# Side-chain changes in a minibinder against a bacterial PIN domain protein

The starting design was a 65-residue minibinder with three helices, modelled against a largely helical surface of a bacterial PIN domain-containing protein.

Target sequence: MKALVDTNIIIDALTGREPFREAAEEIFMLAANQIEDLYITASSAIDIYYLIRKHLHDSEQAKNAISKLFELFYILDVTSEDCRQALLLDIKDYEDAVISCCASCNQMDYIVTRNIKDYNESKIKAVLPDEFIKFVSGEE

Starting binder sequence: MSKEKISKKKEKIALELMSDDTVKQYKEVLEKYGKKLSINNPRDLRIFFKLMRKVRKEEEEKKKQ

Predicted starting complex, target first:
Amino acid sequence: MKALVDTNIIIDALTGREPFREAAEEIFMLAANQIEDLYITASSAIDIYYLIRKHLHDSEQAKNAISKLFELFYILDVTSEDCRQALLLDIKDYEDAVISCCASCNQMDYIVTRNIKDYNESKIKAVLPDEFIKFVSGEE
Amino acid sequence: MSKEKISKKKEKIALELMSDDTVKQYKEVLEKYGKKLSINNPRDLRIFFKLMRKVRKEEEEKKKQ
Repeated sequence: MKALVDTNIIIDALTGREPFREAAEEIFMLAANQIEDLYITASSAIDIYYLIRKHLHDSEQAKNAISKLFELFYILDVTSEDCRQALLLDIKDYEDAVISCCASCNQMDYIVTRNIKDYNESKIKAVLPDEFIKFVSGEE
Repeated sequence: MSKEKISKKKEKIALELMSDDTVKQYKEVLEKYGKKLSINNPRDLRIFFKLMRKVRKEEEEKKKQ
């Protein structure tokens, strides 16, 4: 199973944003233990760098965080085709539309996000972090 | 490199991205229950997560007092 983790989940963990931090940190542990194949997009890595650098006021620490994320997650290339196709989707946020196209092109099974509504028009099913964790850790 | 060595390396990296409170809670649960639980087993990992959430909840109750 392949799941794409959206940018906000990563930010929740790295900035300690409550009440979302617990599930986000558990997603990091799922990636670390290779329970499932977890992905982020290259465009998300750029956004994460910007926000973490702003949060920490330290570009070197932000780069170190990105390097560590690349050890935990598989990285999907975002192509010009993803960007072009995103303009044709009826998804309000353009960045979410691009993520949706990238997920579809790479045959993701899920997008893990707190914002299910942002992906209502996506071909790839969106799931909440807590629901994803329960599903992959064997709760029935 | 074996899957066990790869998993331990990635576990350390994941903990380095987490808050000091979470790392402390992780080590406490590992010390008390680590001989009985394997974080490479999906069901044991879920139990581990539940125990960490319990420890955090208890710490939050102490702060309210």

On binder helix 1, Ile13, Ala14 and Leu17 covered a hydrophobic patch that included target Leu14, Phe28, Leu69 and Leu72. Binder Thr22, on helix 2, hydrogen-bonded to target Arg21 and Glu25. Helix 3 laid Phe49 against target Met29 and Leu30 and directed two arginines toward target Glu18, Glu22, Glu26 and Asp130.

All structures were computer models, and every effect on binding was predicted from them rather than measured. Each mutant was made from, and compared with, the best design so far, called the incumbent.

## P42T and F49V

Both changes lay in binder helix 3, where Pro42 rested on target Ile35 and Ser137, and Phe49 on target Glu26, Met29, Leu30 and Ile133. Predicted binding was weaker, and the starting design was kept. Thr42 only grazed the target, and Val49 retained just target Ile133. Lost packing probably outweighed a new hydrogen bond from binder Glu11 to target Asn33, though neither change was tested alone.

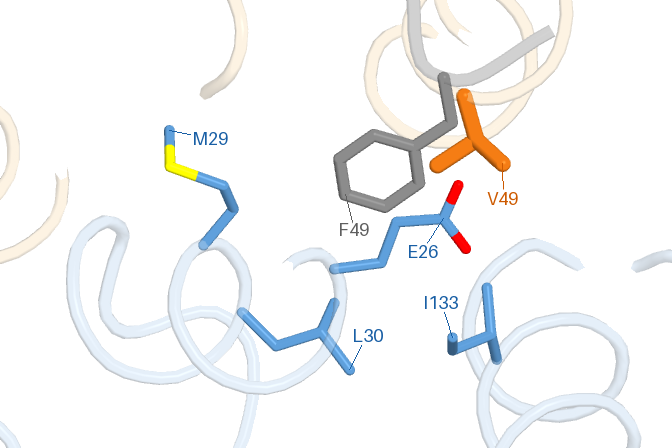
F49V is shown with target Glu26, Met29, Leu30 and Ile133, with the old side chain gray, the new one orange and target residues blue. Each close-up shows one of several predicted models, with close polar atoms joined by dashes; some don't hold up in repeat predictions, and the text doesn't count them.

## E16Q and R56I

Binder Glu16 formed a salt bridge with target Lys68, while binder Arg56 paired with target Glu18 and Glu22, close to the like-charged Arg21. Computed binding went down sharply, and the mutant was dropped. Gln16 still hydrogen-bonded to target Lys68 and Ile56 lay against target Glu22, but neutral side chains cannot form salt bridges. Losing charge pairing at two sites was the likely cost.

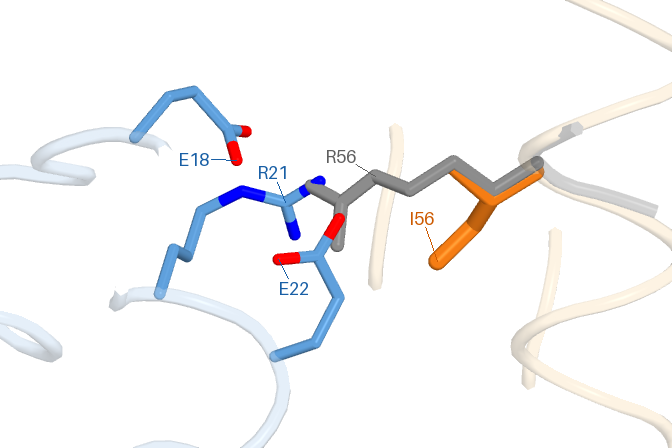
R56I is shown with target Glu18, Arg21 and Glu22.

## E11Q and F49M

Binder Glu11 only brushed target Met29 and Ala32, whereas Phe49 covered target Glu26, Met29, Leu30 and Ile133. The pair was predicted to be advantageous, and this mutant became the incumbent. Gln11 hydrogen-bonded to target Asn33. Met49 kept the ring's partners except Ile133, and binder Leu45 settled against target Met29, Leu30 and Asn33. The new hydrogen bond, a closer fit around the flexible methionine, or both may have contributed.

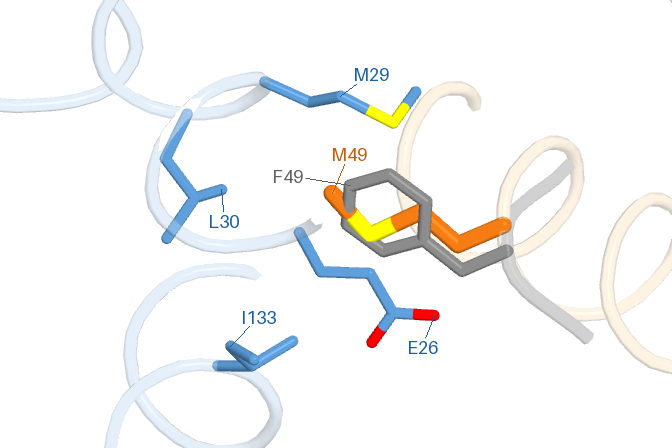
F49M is shown with target Glu26, Met29, Leu30 and Ile133.

## E16W and R56Q

In the incumbent, binder Glu16 paired with target Lys68, and binder Arg56 with target Glu22. The modelled interaction got weaker, so neither change was kept. Trp16 spread over target Asn64, Ala65 and Lys68, and Gln56 hydrogen-bonded to target Glu18 and Arg21. These contacts apparently did not make up for the lost salt bridges.

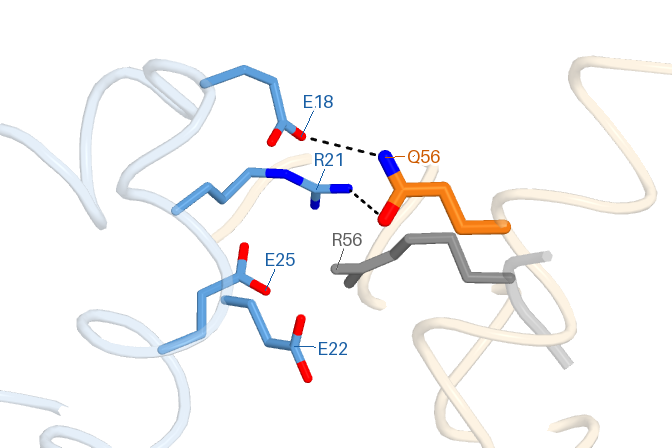
R56Q is shown with target Glu18, Arg21, Glu22 and Glu25.

## A14D and F48Y

Binder Ala14 sat against target Leu72, and binder Phe48 against target Met29. The changes were predicted to be severely damaging and were discarded. The mutant could not be placed reliably on the target, so its contacts were unknown. Forcing a charged aspartate into a hydrophobic patch was a plausible cause, but a role for the tyrosine could not be excluded.

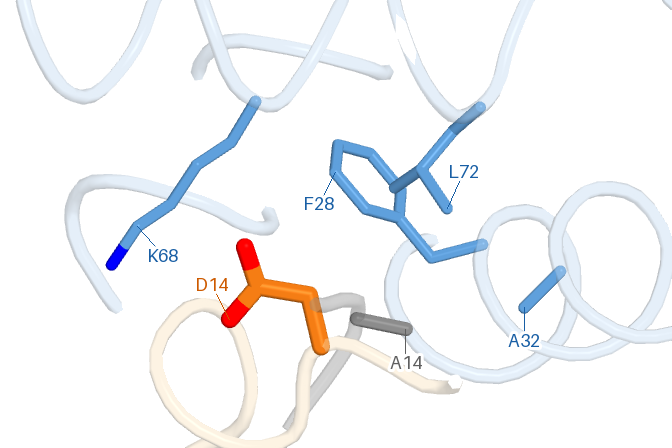
A14D is shown with target Phe28, Ala32, Lys68 and Leu72.

## I39L

Ile39, in the loop between binder helices 2 and 3, touched target Asn33. Computed binding went up, and I39L was carried forward. Leu39 made only glancing contact with target Asn33 and Ile35, so the contacts did not explain the gain. Leucine's different branching may have suited the loop better.

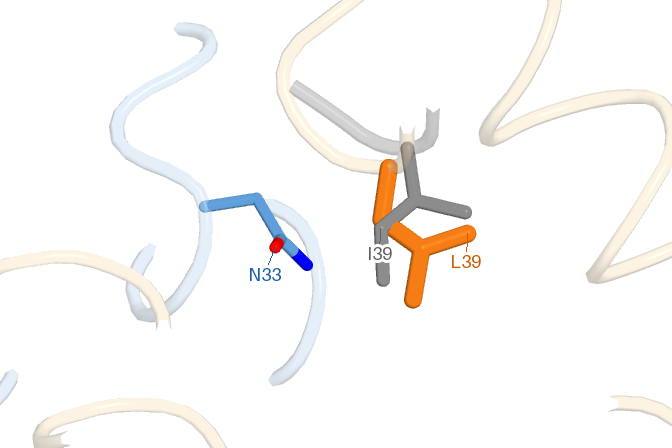
I39L is shown with target Asn33.

## L30M

Leu30, on binder helix 2, had no stable contact with the target. Predicted binding was essentially unchanged, and the incumbent stayed. Met30 did not engage the target either, which probably made this hydrophobic exchange unimportant.

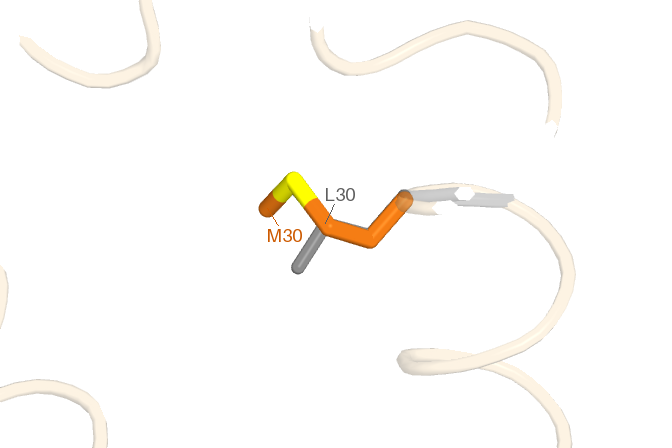
L30M is shown, with no target residue near enough to draw.

## I13L

Binder Ile13 lay against target Lys68, Glu71 and Leu72. The change was predicted to be tolerated, with no clear gain, and was not adopted. Leu13 kept only target Glu71, suggesting that the exact packing here was not critical.

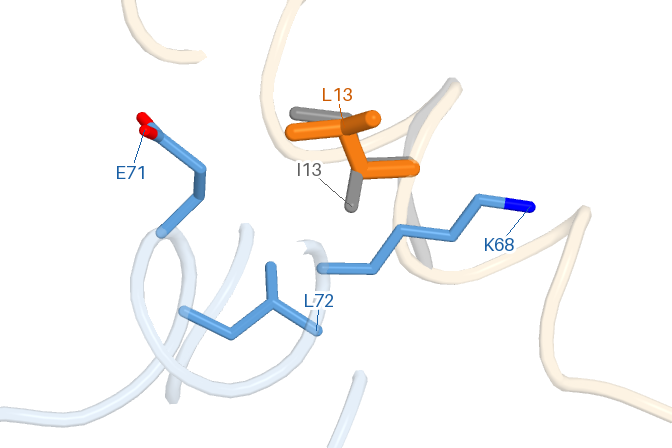
I13L is shown with target Lys68, Glu71 and Leu72.

## M18F and R53A

Met18, in the loop after binder helix 1, touched target Glu25, while binder Arg53 formed salt bridges with target Glu22, Glu26 and Asp130. The modelled interaction got stronger, and both changes entered the incumbent.

Phe18 reached target Phe28 and Met29 as well as Glu25, whereas Ala53 merely touched target Glu22. Binder Asp21 gained a salt bridge to target Arg21 as binder Ser19 lost its hydrogen bonds to the target. Aromatic packing may have driven the gain, but the two effects were not separated. The salt bridges of Arg53 were dispensable, at least in this combination.

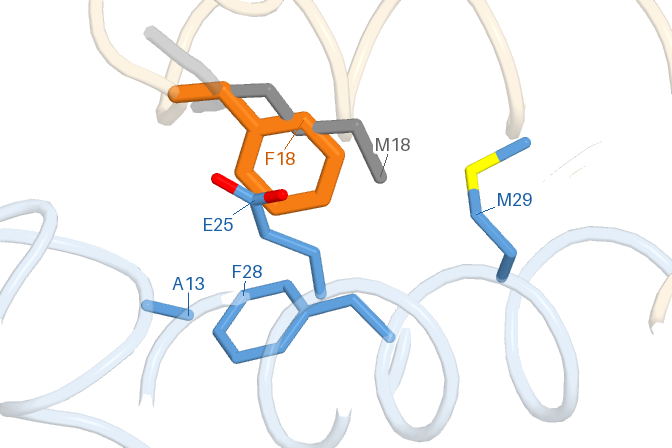
M18F is shown with target Ala13, Glu25, Phe28 and Met29.

## E16R and S19H

Binder Glu16 still paired with target Lys68, and binder Ser19 now only skimmed target Leu14, Thr15, Gly16 and Arg21. Predicted binding was far weaker, and the mutant was rejected. Arg16 scarcely reached target Lys68, while His19 remained loosely engaged. Replacing an acid with a positive charge beside a lysine was the likelier cause, although the bulkier histidine may have added to it.

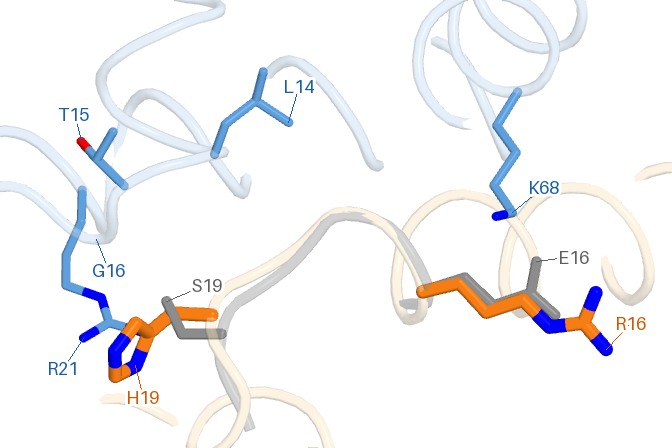
S19H and E16R are shown with target Leu14, Thr15, Gly16, Arg21 and Lys68.

## Q25S

Gln25, on binder helix 2, made no lasting contact with the target. Computed binding stayed about level, leaving the incumbent in place. Ser25 also lacked a partner, consistent with a position outside the interface.

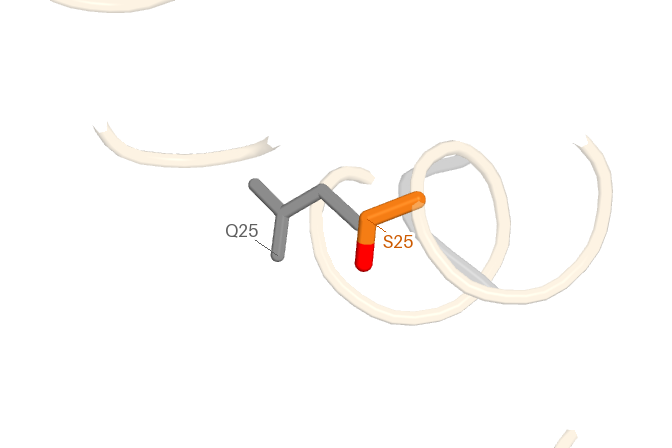
Q25S is shown, with no target residue within drawing range.

## L17Y

Binder Leu17 nestled among target Leu14, Phe28, Ala65, Lys68 and Leu69. Tyrosine was predicted to be damaging, so leucine was retained. Tyr17 kept most of that packing and added hydrogen bonds to the backbone of target Ala65 and Leu69. The pocket probably accommodated a larger, more polar side chain poorly, despite the added bonds.

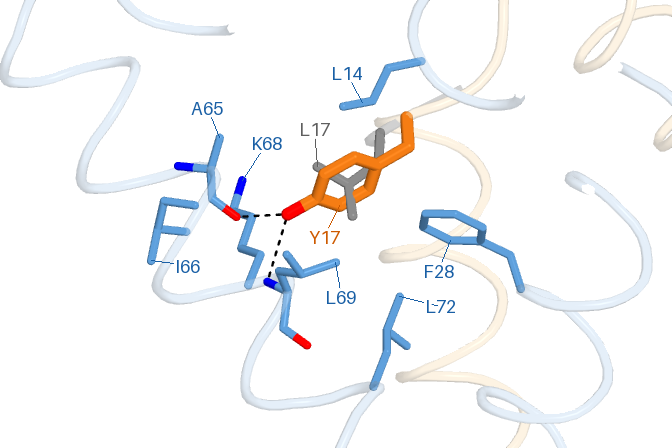
L17Y is shown with target Leu14, Phe28, Ala65, Ile66, Lys68, Leu69 and Leu72.

## S19P and V55A

Binder Ser19 lightly touched target Leu14, Thr15, Gly16 and Arg21, and Val55, on binder helix 3, had no regular target partner. The modelled interaction was about as strong as before, and the pair was not kept. Pro19 rested on target Leu14, while Ala55 stayed out of the interface. The added contact either mattered little or was offset.

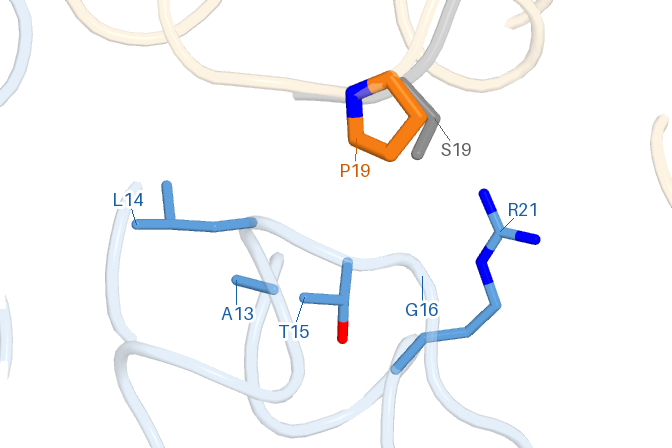
S19P is shown with target Ala13, Leu14, Thr15, Gly16 and Arg21.

## R46K and R56K

In this incumbent, binder Arg46 formed salt bridges with target Glu26, Asp130 and Glu139, and binder Arg56 with target Glu22 and Glu25. Computed binding went down, and both arginines stayed. Lys46 paired only with target Glu139, Lys56 switched to target Glu18, and binder Asp21 lost its bridge to target Arg21. Because charge was conserved, arginine's reach and broad guanidinium group probably mattered at one or both sites.

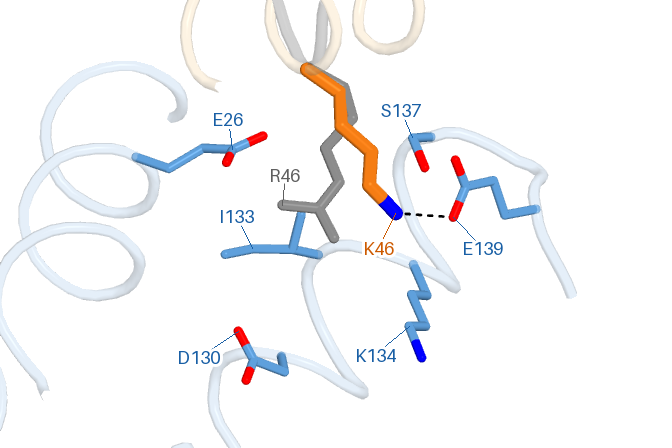
R46K is shown with target Glu26, Asp130, Ile133, Lys134, Ser137 and Glu139.

## E16D

Binder Glu16 lay along target Lys68 and formed a salt bridge with it. Aspartate was predicted to be tolerated but offered no advantage, so the incumbent stood. Asp16 preserved both interactions, suggesting that negative charge mattered more here than length.

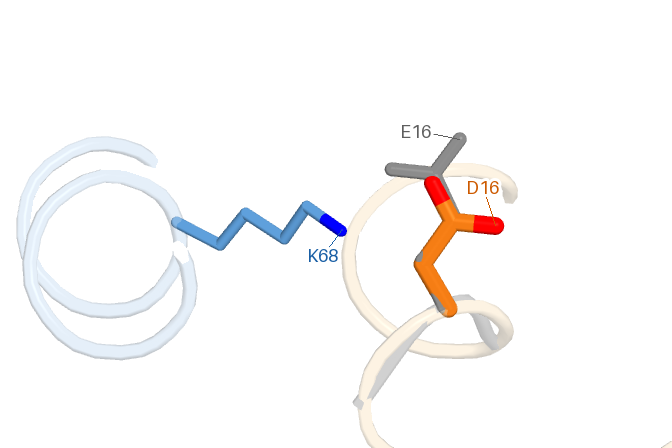
E16D is shown with target Lys68.

## I6T and N40Q

Binder Ile6 just reached target Gln34, and binder Asn40 grazed target Asn33 and Ile35. Predicted binding hardly moved, and neither change was adopted. Thr6 and Gln40 made the same marginal contacts, as might be expected at the rim of an interface.

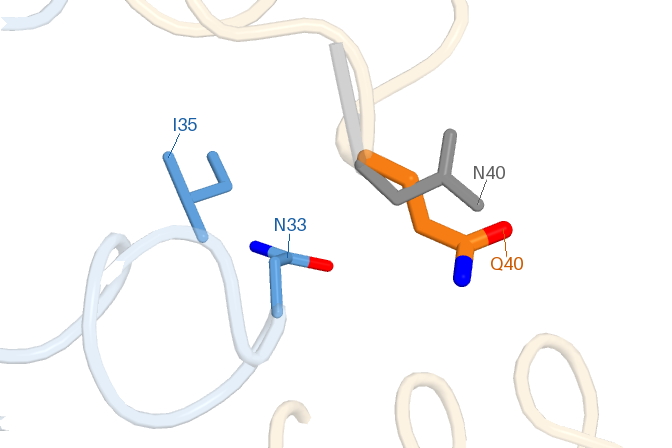
N40Q is shown with target Asn33 and Ile35.

## The final design

The best design carried E11Q, M18F, I39L, F49M and R53A. Its predicted binding was far stronger than that of the starting design, and its interface was modelled with confidence.

Final binder sequence: MSKEKISKKKQKIALELFSDDTVKQYKEVLEKYGKKLSLNNPRDLRIFMKLMAKVRKEEEEKKKQ

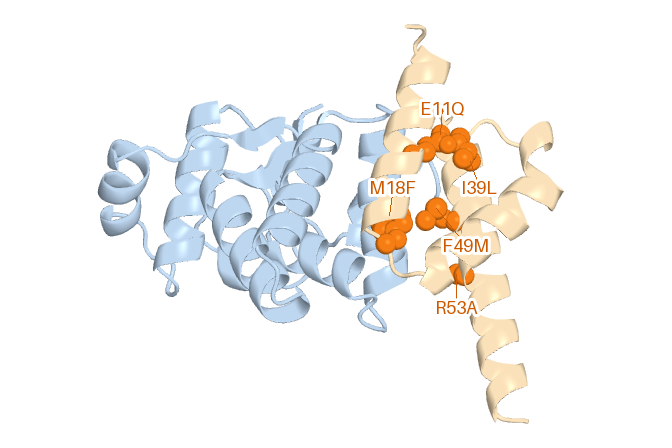
The final complex is shown with the target pale blue, the binder pale orange and the changed side chains as orange spheres.

## What the target wanted from a binder

The predictions favored well-fitted hydrophobic side chains at the centre. Binder Leu17 suited the pocket at target Leu14, Phe28 and Leu69, with Phe18 alongside on target Phe28 and Met29. Binder Leu45 and Met49 also covered target Met29, and Pro42 met target Ile35. Leucine was preferred to isoleucine at binder position 39, for reasons the contacts did not reveal.

Around this centre, the favored designs had an acid at binder position 16 facing target Lys68, and arginines at binder positions 46 and 56 facing the acidic surface around target Glu22, Glu26 and Asp130. Binder Gln11 hydrogen-bonded to target Asn33, and binder Thr22 to target Arg21 and Glu25.

The predictions argued directly against tyrosine at binder position 17. Less certainly, because these changes came in pairs, they argued against a neutral or positive residue at 16, aspartate at 14, threonine at 42 with valine at 49, and replacing the arginines at 46 and 56.